# Nanobody substitutions against a bacterial 3-hydroxydecanoyl-[acyl-carrier-protein] dehydratase

The target is a bacterial 3-hydroxydecanoyl-[acyl-carrier-protein] dehydratase: MTQKNAYAYEELLQCARGELFGPGNAQLPLPPMLMFDRITRISSEGGAHGKGLVIAELDIRPELWFFDCHFQGDPVMPGCLGLDALWQLLGFFLGWMGGPGRGRALGVGDVKFSGQITPDCRRIRYRVDMKRLIMRRLYMGIADGAVEVDGREIYTAAGLRVGLFTSTENF

The starting nanobody (VHH), numbered sequentially along its chain, is: QLQLVESGGGLVQAGGSLRLSCTASGSTYWMGWFRQGPGKEREFVASIFWSSGTRFYVDSVKGRFTISRDNAKNTLYLQMNSLKSEDTAVYYCAAVLGPYSTEPYHWGKGTRVTVSS

This is the structural model for those sequences.
Amino acid sequence: MTQKNAYAYEELLQCARGELFGPGNAQLPLPPMLMFDRITRISSEGGAHGKGLVIAELDIRPELWFFDCHFQGDPVMPGCLGLDALWQLLGFFLGWMGGPGRGRALGVGDVKFSGQITPDCRRIRYRVDMKRLIMRRLYMGIADGAVEVDGREIYTAAGLRVGLFTSTENF
Amino acid sequence: QLQLVESGGGLVQAGGSLRLSCTASGSTYWMGWFRQGPGKEREFVASIFWSSGTRFYVDSVKGRFTISRDNAKNTLYLQMNSLKSEDTAVYYCAAVLGPYSTEPYHWGKGTRVTVSS
């Protein structure tokens, strides 16, 4: 597997189909659950803790499915979808580092929502800073995440956790 | 192939009203209006989800413009009241056929609205 520093939409779909990291390994969800259009930067170095980072973007469009139903007369992106995007990115990072097995979100510490995303916003930026990686026998990551819309930070998530598992029967 | 035909544009004095129409040749999931003023980029104005009727307006037109639809005629409307000179633009009807985030918009050819002071 060849590591890249950025991934276009078609490559995210390859990951969703099990074609990027191989069968039985980490996958992104397919649309419409896939919560970003591209990864603009991914590195095993740097980030807030010096353990790596991933940055992704979603272009906001007024026809996105969640604006139809959440809520009628008051369309806003559900905060839980932004949180899930951060878990998706942490899972991607573990597979990108070569970890085997399927991803499972294990938890999050603190989550704070301080703003909203409406149909006339332009772009979301997700940032996940790796804090602790276990990549030996057990494959798990702990990270801190943030979500910005049009340059304004609106969500933070401390202590995101994702693991990779070669058997998920007891999960 | 989906066809979108706009009508209703014209010359109108500031403070006046116009009603734009857009007829679609088939079923749609979402329809909206965009506009492009002189020397400006195309910008979103208002939209409606076809089945639910859920509507959205940008702040600059809220309270002045009303989007609506006639399901039987596959026709989208934009009622524009209290028109201002900054509303001068070519207005484009747009549609999406399903809830897929990567589907390109289907566009009409546009109808010109000129608001004179």

All structures and binding outcomes here are computed predictions, not measurements.

## Trial 1: T102→S

Following T102→S, the complex shows essentially unchanged predicted binding, and the starting design remains the baseline. The binder's threonine rests against Y9, in a target helix. Serine keeps the hydroxyl but lacks the methyl group and makes no consistent contact, which suggests that the threonine's touch on Y9 contributes little.

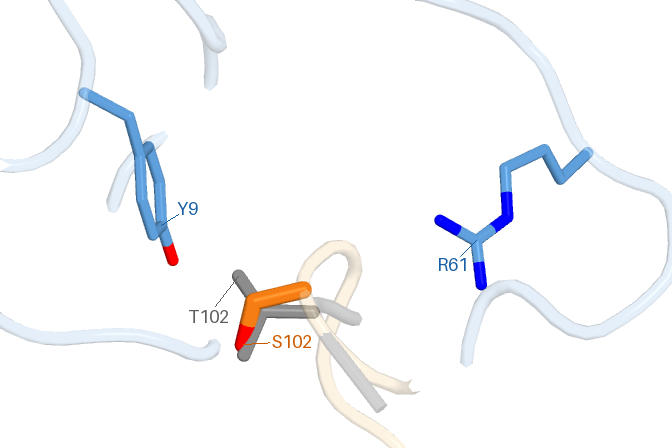
Binder T102→S, with the old side chain in gray, the new one in orange and target Y9 and R61 in blue. Throughout, dashed lines are the polar contacts of just the one model drawn; a bond that most other predictions lack is treated as absent in the text.

## Trial 2: F56→T

For this binder, F56→T is predicted to be roughly neutral for binding and is not kept. The phenyl ring lies across target loop residues P75, P119 and D120, whereas threonine reaches only P119. Although aromatic rings often pair well with prolines, the wider coverage appears dispensable here.

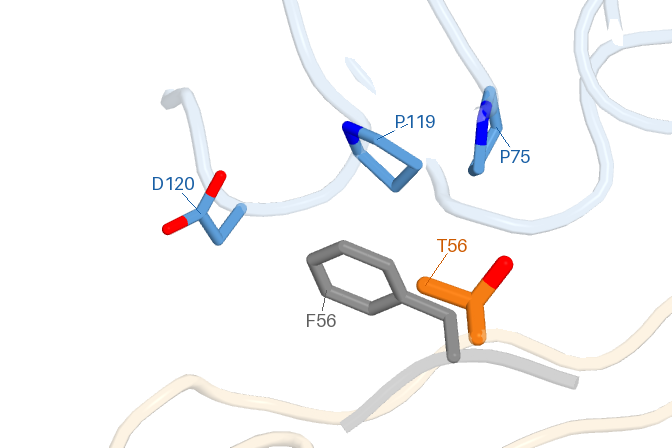
Binder F56→T with target P75, P119 and D120.

## Trial 3: Y29→F

In this binder, Y29→F sharply reduces predicted binding, so the baseline stands. The tyrosine only grazes target E63, W65 and D68, yet without its hydroxyl the nanobody cannot be placed reliably on the target. Such light contacts do not explain so large a loss. The hydroxyl may help to shape the binder's own loop.

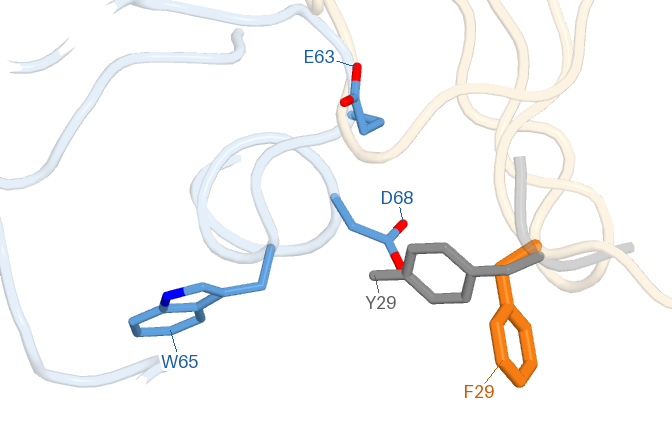
Binder Y29→F, superimposed on the baseline pose, with target E63, W65 and D68.

## Trial 4: F49→M

The F49→M variant is predicted to be a far worse binder than the baseline and is set aside. The binder's ring sits against target loop residue E63 and helix residues F67 and D68. With methionine, the binding arrangement becomes uncertain. Both side chains are hydrophobic, so the flat, rigid shape of phenylalanine probably matters.

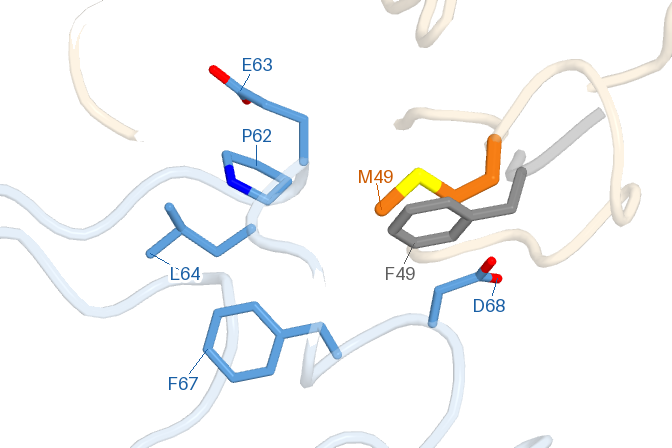
Binder F49→M with target P62, E63, L64, F67 and D68.

## Trial 5: W30→Y

Following W30→Y, modelled binding is severely impaired, and the binder keeps its tryptophan. The indole lies against target loop residues P62 and E63, while the tyrosine variant has no well-defined placement. Aromatic character alone seems insufficient, perhaps because a single ring covers less of this loop.

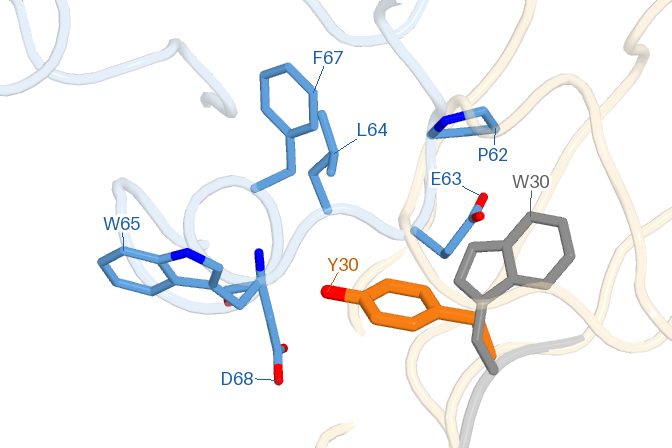
Binder W30→Y, overlaid on the baseline pose, with target P62, E63, L64, W65, F67 and D68.

## Trial 6: Y29→D

For this binder, Y29→D greatly hinders predicted binding and is dropped. The tyrosine's glancing contacts with target E63, W65 and D68 give way to a complex that cannot be modelled with confidence. Aspartate could be repelled by the two acidic residues, but neutral phenylalanine also fares badly. The broader inference is that the position needs both ring and hydroxyl.

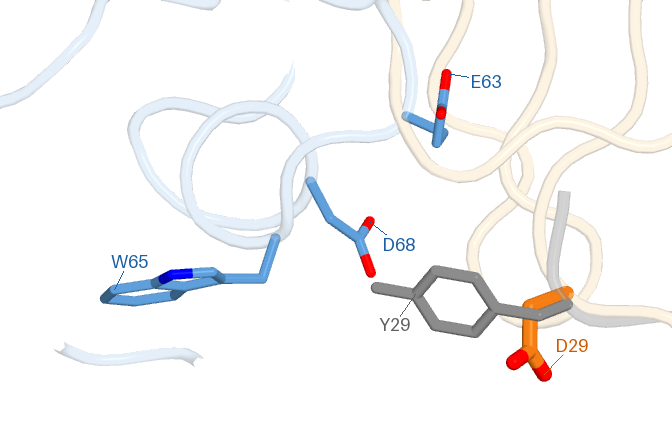
Binder Y29→D, superimposed on the baseline pose, with target E63, W65 and D68.

## Trial 7: T102→R

In this binder, T102→R boosts predicted binding, and the variant becomes the baseline. Arginine preserves the contact with target Y9, and binder Y105 gains one with target R61. The new positive charge also lies near target R38, which would ordinarily be unfavorable, so the contacts explain the gain only in part. Arginine's long chain and flat guanidinium group may suit the surface around target Y9 better than a short side chain does.

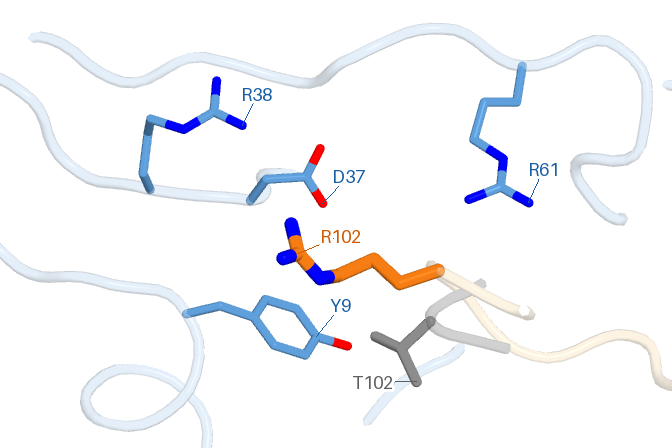
Binder T102→R with target Y9, D37, R38 and R61.

## Trial 8: F49→M

With binder R102 in place, the F49→M variant is predicted to bind far worse than the baseline and is discarded. Removing the ring that meets target E63, F67 and D68 again leaves the nanobody's placement uncertain. The arginine apparently cannot compensate for the loss of this packing.

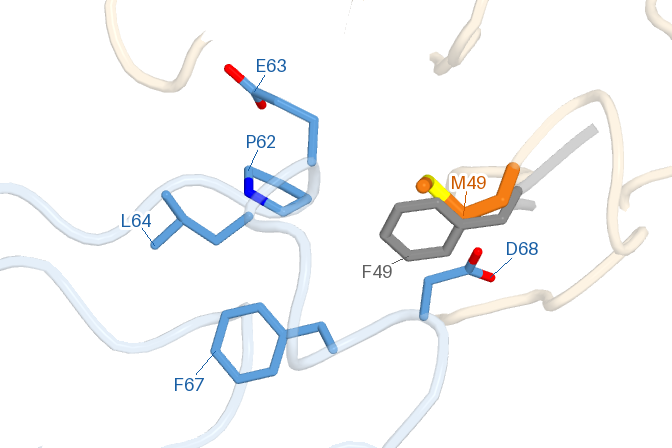
Binder F49→M beside target P62, E63, L64, F67 and D68.

## Trial 9: T54→L

Following T54→L, the complex shows greatly impaired predicted binding, and the baseline is unchanged. The binder's threonine forms a hydrogen bond to the backbone of target D68 and rests against both that residue and target Q72. The leucine variant yields no dependable arrangement. Leucine is bulkier and has no hydroxyl, so it probably fits poorly at this close, polar contact.

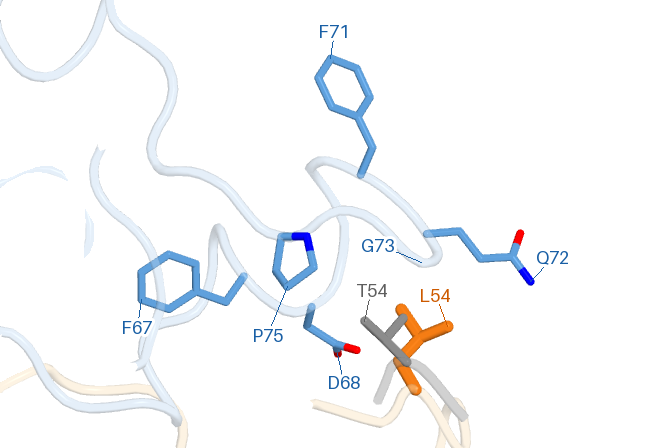
Binder T54→L with target F67, D68, F71, Q72, G73 and P75.

## Trial 10: W30→K

For this binder, W30→K strongly hinders computed binding and is not adopted. Lysine might in principle pair with target E63, but no credible binding geometry emerges once the indole is gone from target P62 and E63. Taken with the tyrosine result, this points to a need for tryptophan's broad surface.

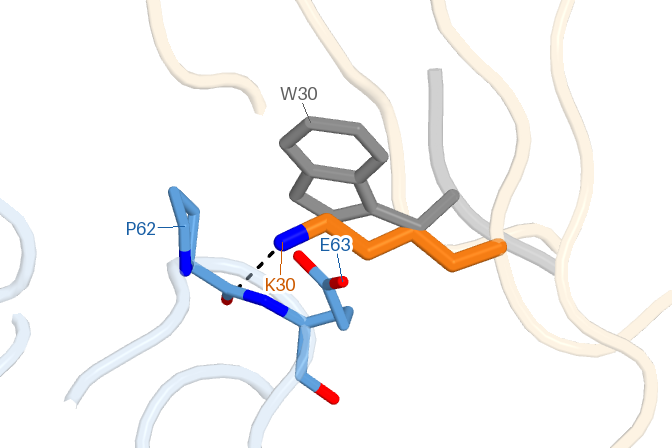
Binder W30→K with target P62 and E63.

## Trial 11: Y105→D

In this binder, Y105→D reduces predicted binding, so the tyrosine stays. It lies against target R61 and E63 and forms a hydrogen bond to the latter, whereas aspartate makes no lasting contact. A short, negative side chain is probably a poor partner for that glutamate.

Other contacts shift as well. Binder R102 gains a hydrogen bond through its backbone to target R61, and binder P104 meets target E63. Meanwhile, binder T54 loses its packing against target D68 and its bond to that residue's backbone, and binder F56 parts from target D120.

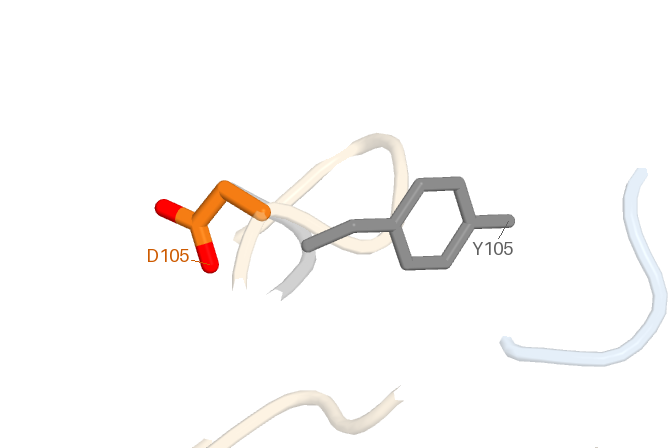
Binder Y105→D, with the earlier binder superimposed on the variant's pose.

## Trial 12: T54→S

The T54→S variant is predicted to be a better binder than the baseline and replaces it, carrying R102 forward. Serine gives up threonine's packing against target D68 and Q72, but keeps the hydrogen bond to the D68 backbone and adds one to its side chain. Losing the methyl group plausibly lets the hydroxyl settle into a better position for bonding.

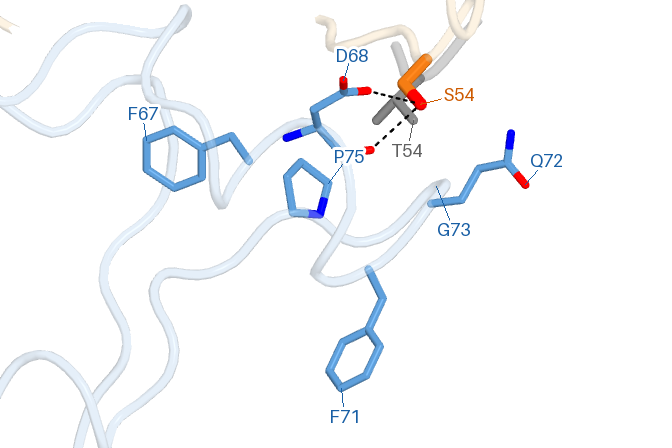
Binder T54→S with target F67, D68, F71, Q72, G73 and P75.

## Trial 13: Y105→W

Following Y105→W, predicted binding is impaired, and the baseline holds. Like the tyrosine, tryptophan touches target E63 and forms a hydrogen bond to it, and it also reaches target R61 and P62. These contacts do not account for the decline. The smaller phenol may simply present its donor group at a more suitable distance and angle.

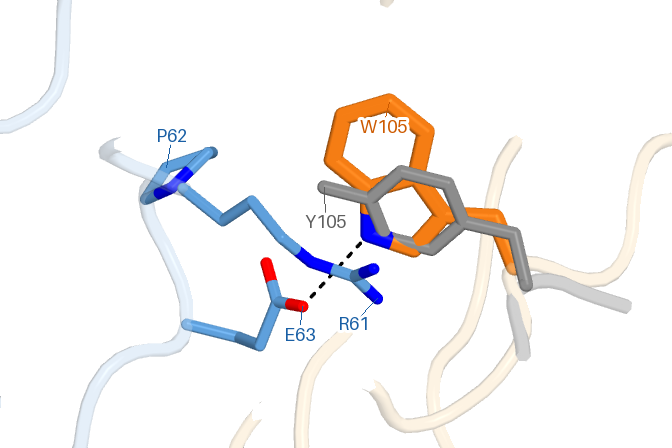
Binder Y105→W with target R61, P62 and E63.

## Trial 14: S54→R

For this binder, S54→R hinders predicted binding, and serine is retained. Arginine keeps the hydrogen bond to the backbone of target D68, replaces the bond to its side chain with a salt bridge, and touches target Q72. Although the charges match, the cost of ordering and desolvating a long side chain may outweigh their attraction. The variants at this position together suggest a preference for a small hydrogen-bond donor.

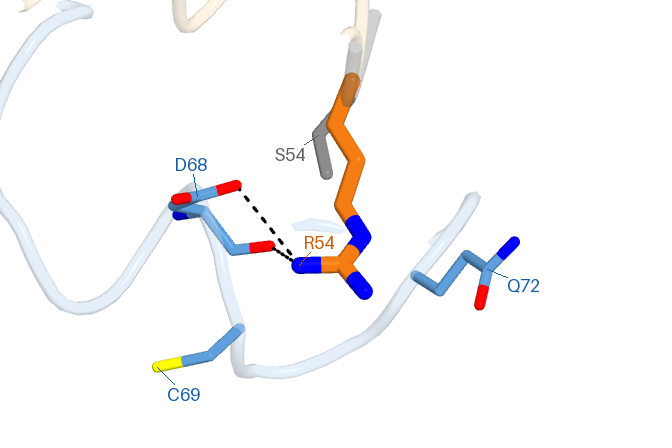
Binder S54→R with target D68, C69 and Q72.

## Trial 15: F49→W

In this binder, F49→W reduces modelled binding and is not carried forward. Tryptophan maintains phenylalanine's contacts with target E63, F67 and D68 and extends to target P62. No lost contact explains the result, but the larger ring may sit less comfortably in a space that suits a phenyl group.

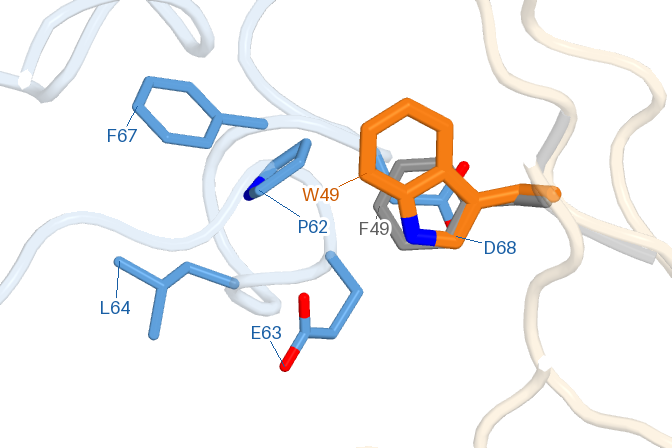
Binder F49→W with target P62, E63, L64, F67 and D68.

## Trial 16: F49→V

The F49→V variant is expected to bind far worse than the baseline, which keeps its phenylalanine. Valine still touches target D68 but loses target E63 and F67, while binder Y100 picks up a contact with target W65. The short, branched side chain seems unable to span the site. Valine and methionine both cost more than tryptophan, consistent with a need for an aromatic ring, preferably of phenylalanine's size.

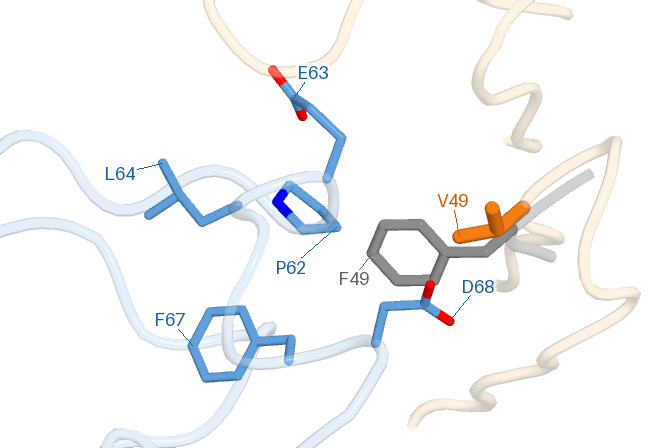
Binder F49→V with target P62, E63, L64, F67 and D68.

## Trial 17: R102→S

Following R102→S, the complex shows impaired predicted binding, so arginine remains. Serine touches target Y9 in this model and removes the like charge near target R38, so the contacts offer no clear cause. Given that serine and threonine perform alike in the first trial, arginine's advantage probably lies in its reach or charge.

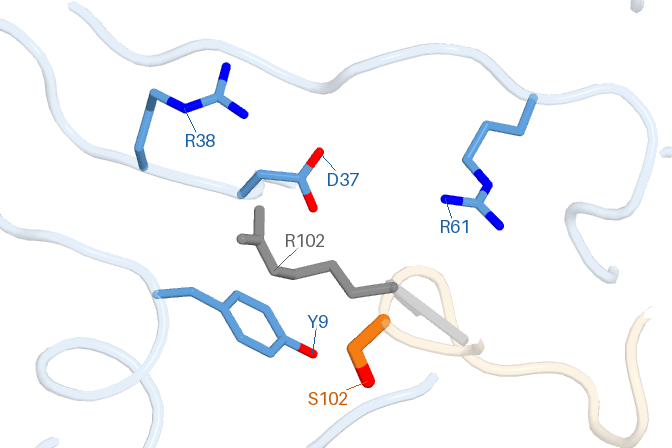
Binder R102→S with target Y9, D37, R38 and R61.

## Trial 18: Y100→L

For this binder, Y100→L helps predicted binding and enters the baseline. The tyrosine has no consistent partner on the target, and leucine only brushes target loop residue P31. So faint a contact hardly explains the gain. A smaller, nonpolar side chain may allow the surrounding binder loop to sit more favorably.

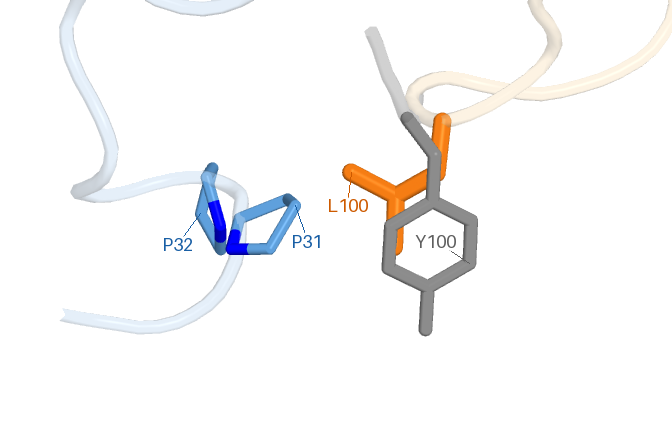
Binder Y100→L with target P31 and P32.

## The resulting design: T54→S/Y100→L/T102→R

The best design in the series is: QLQLVESGGGLVQAGGSLRLSCTASGSTYWMGWFRQGPGKEREFVASIFWSSGSRFYVDSVKGRFTISRDNAKNTLYLQMNSLKSEDTAVYYCAAVLGPLSREPYHWGKGTRVTVSS

It is predicted to bind far better than the starting nanobody, with moderate confidence in the modelled interface. In this complex, binder R102 lies against target Y9 and also forms a salt bridge with D37 on a target strand, a possible reason for the preference for arginine.

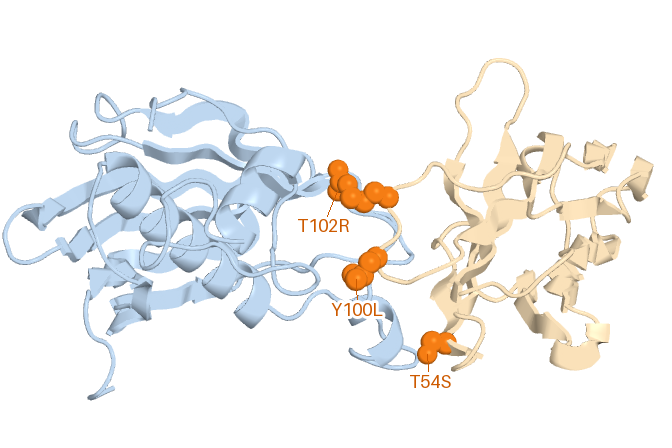
The whole final complex, with the target in pale blue, the binder in pale orange and the side chains of T54→S/Y100→L/T102→R as orange spheres.

## What this target wants from a binder

The predictions favor well-fitted aromatic side chains against the target's loop and helix from R61 to D68. Binder W30 covers target P62 and E63, binder F49 spans target E63, F67 and D68, and binder Y105 forms a hydrogen bond to target E63. Binder Y29 is also strongly preferred despite its light contacts. At each of these positions, even the alternative aromatic residue tried lowers predicted binding.

Around this core, the predictions favor a small hydroxyl side chain at binder position 54, where serine bonds to target D68 alongside the untested binder S52. They also favor arginine at position 102, near target Y9 and D37, and leucine over tyrosine at position 100. Binder position 56 is more tolerant, accepting phenylalanine or threonine.

The changes to avoid in the binder are removing or resizing the core rings, stripping the hydroxyl from Y29, placing aspartate at position 29 or 105, and adding bulk at position 54. On this surface, the models reward the fit of a side chain more consistently than extra contacts or a complementary charge alone.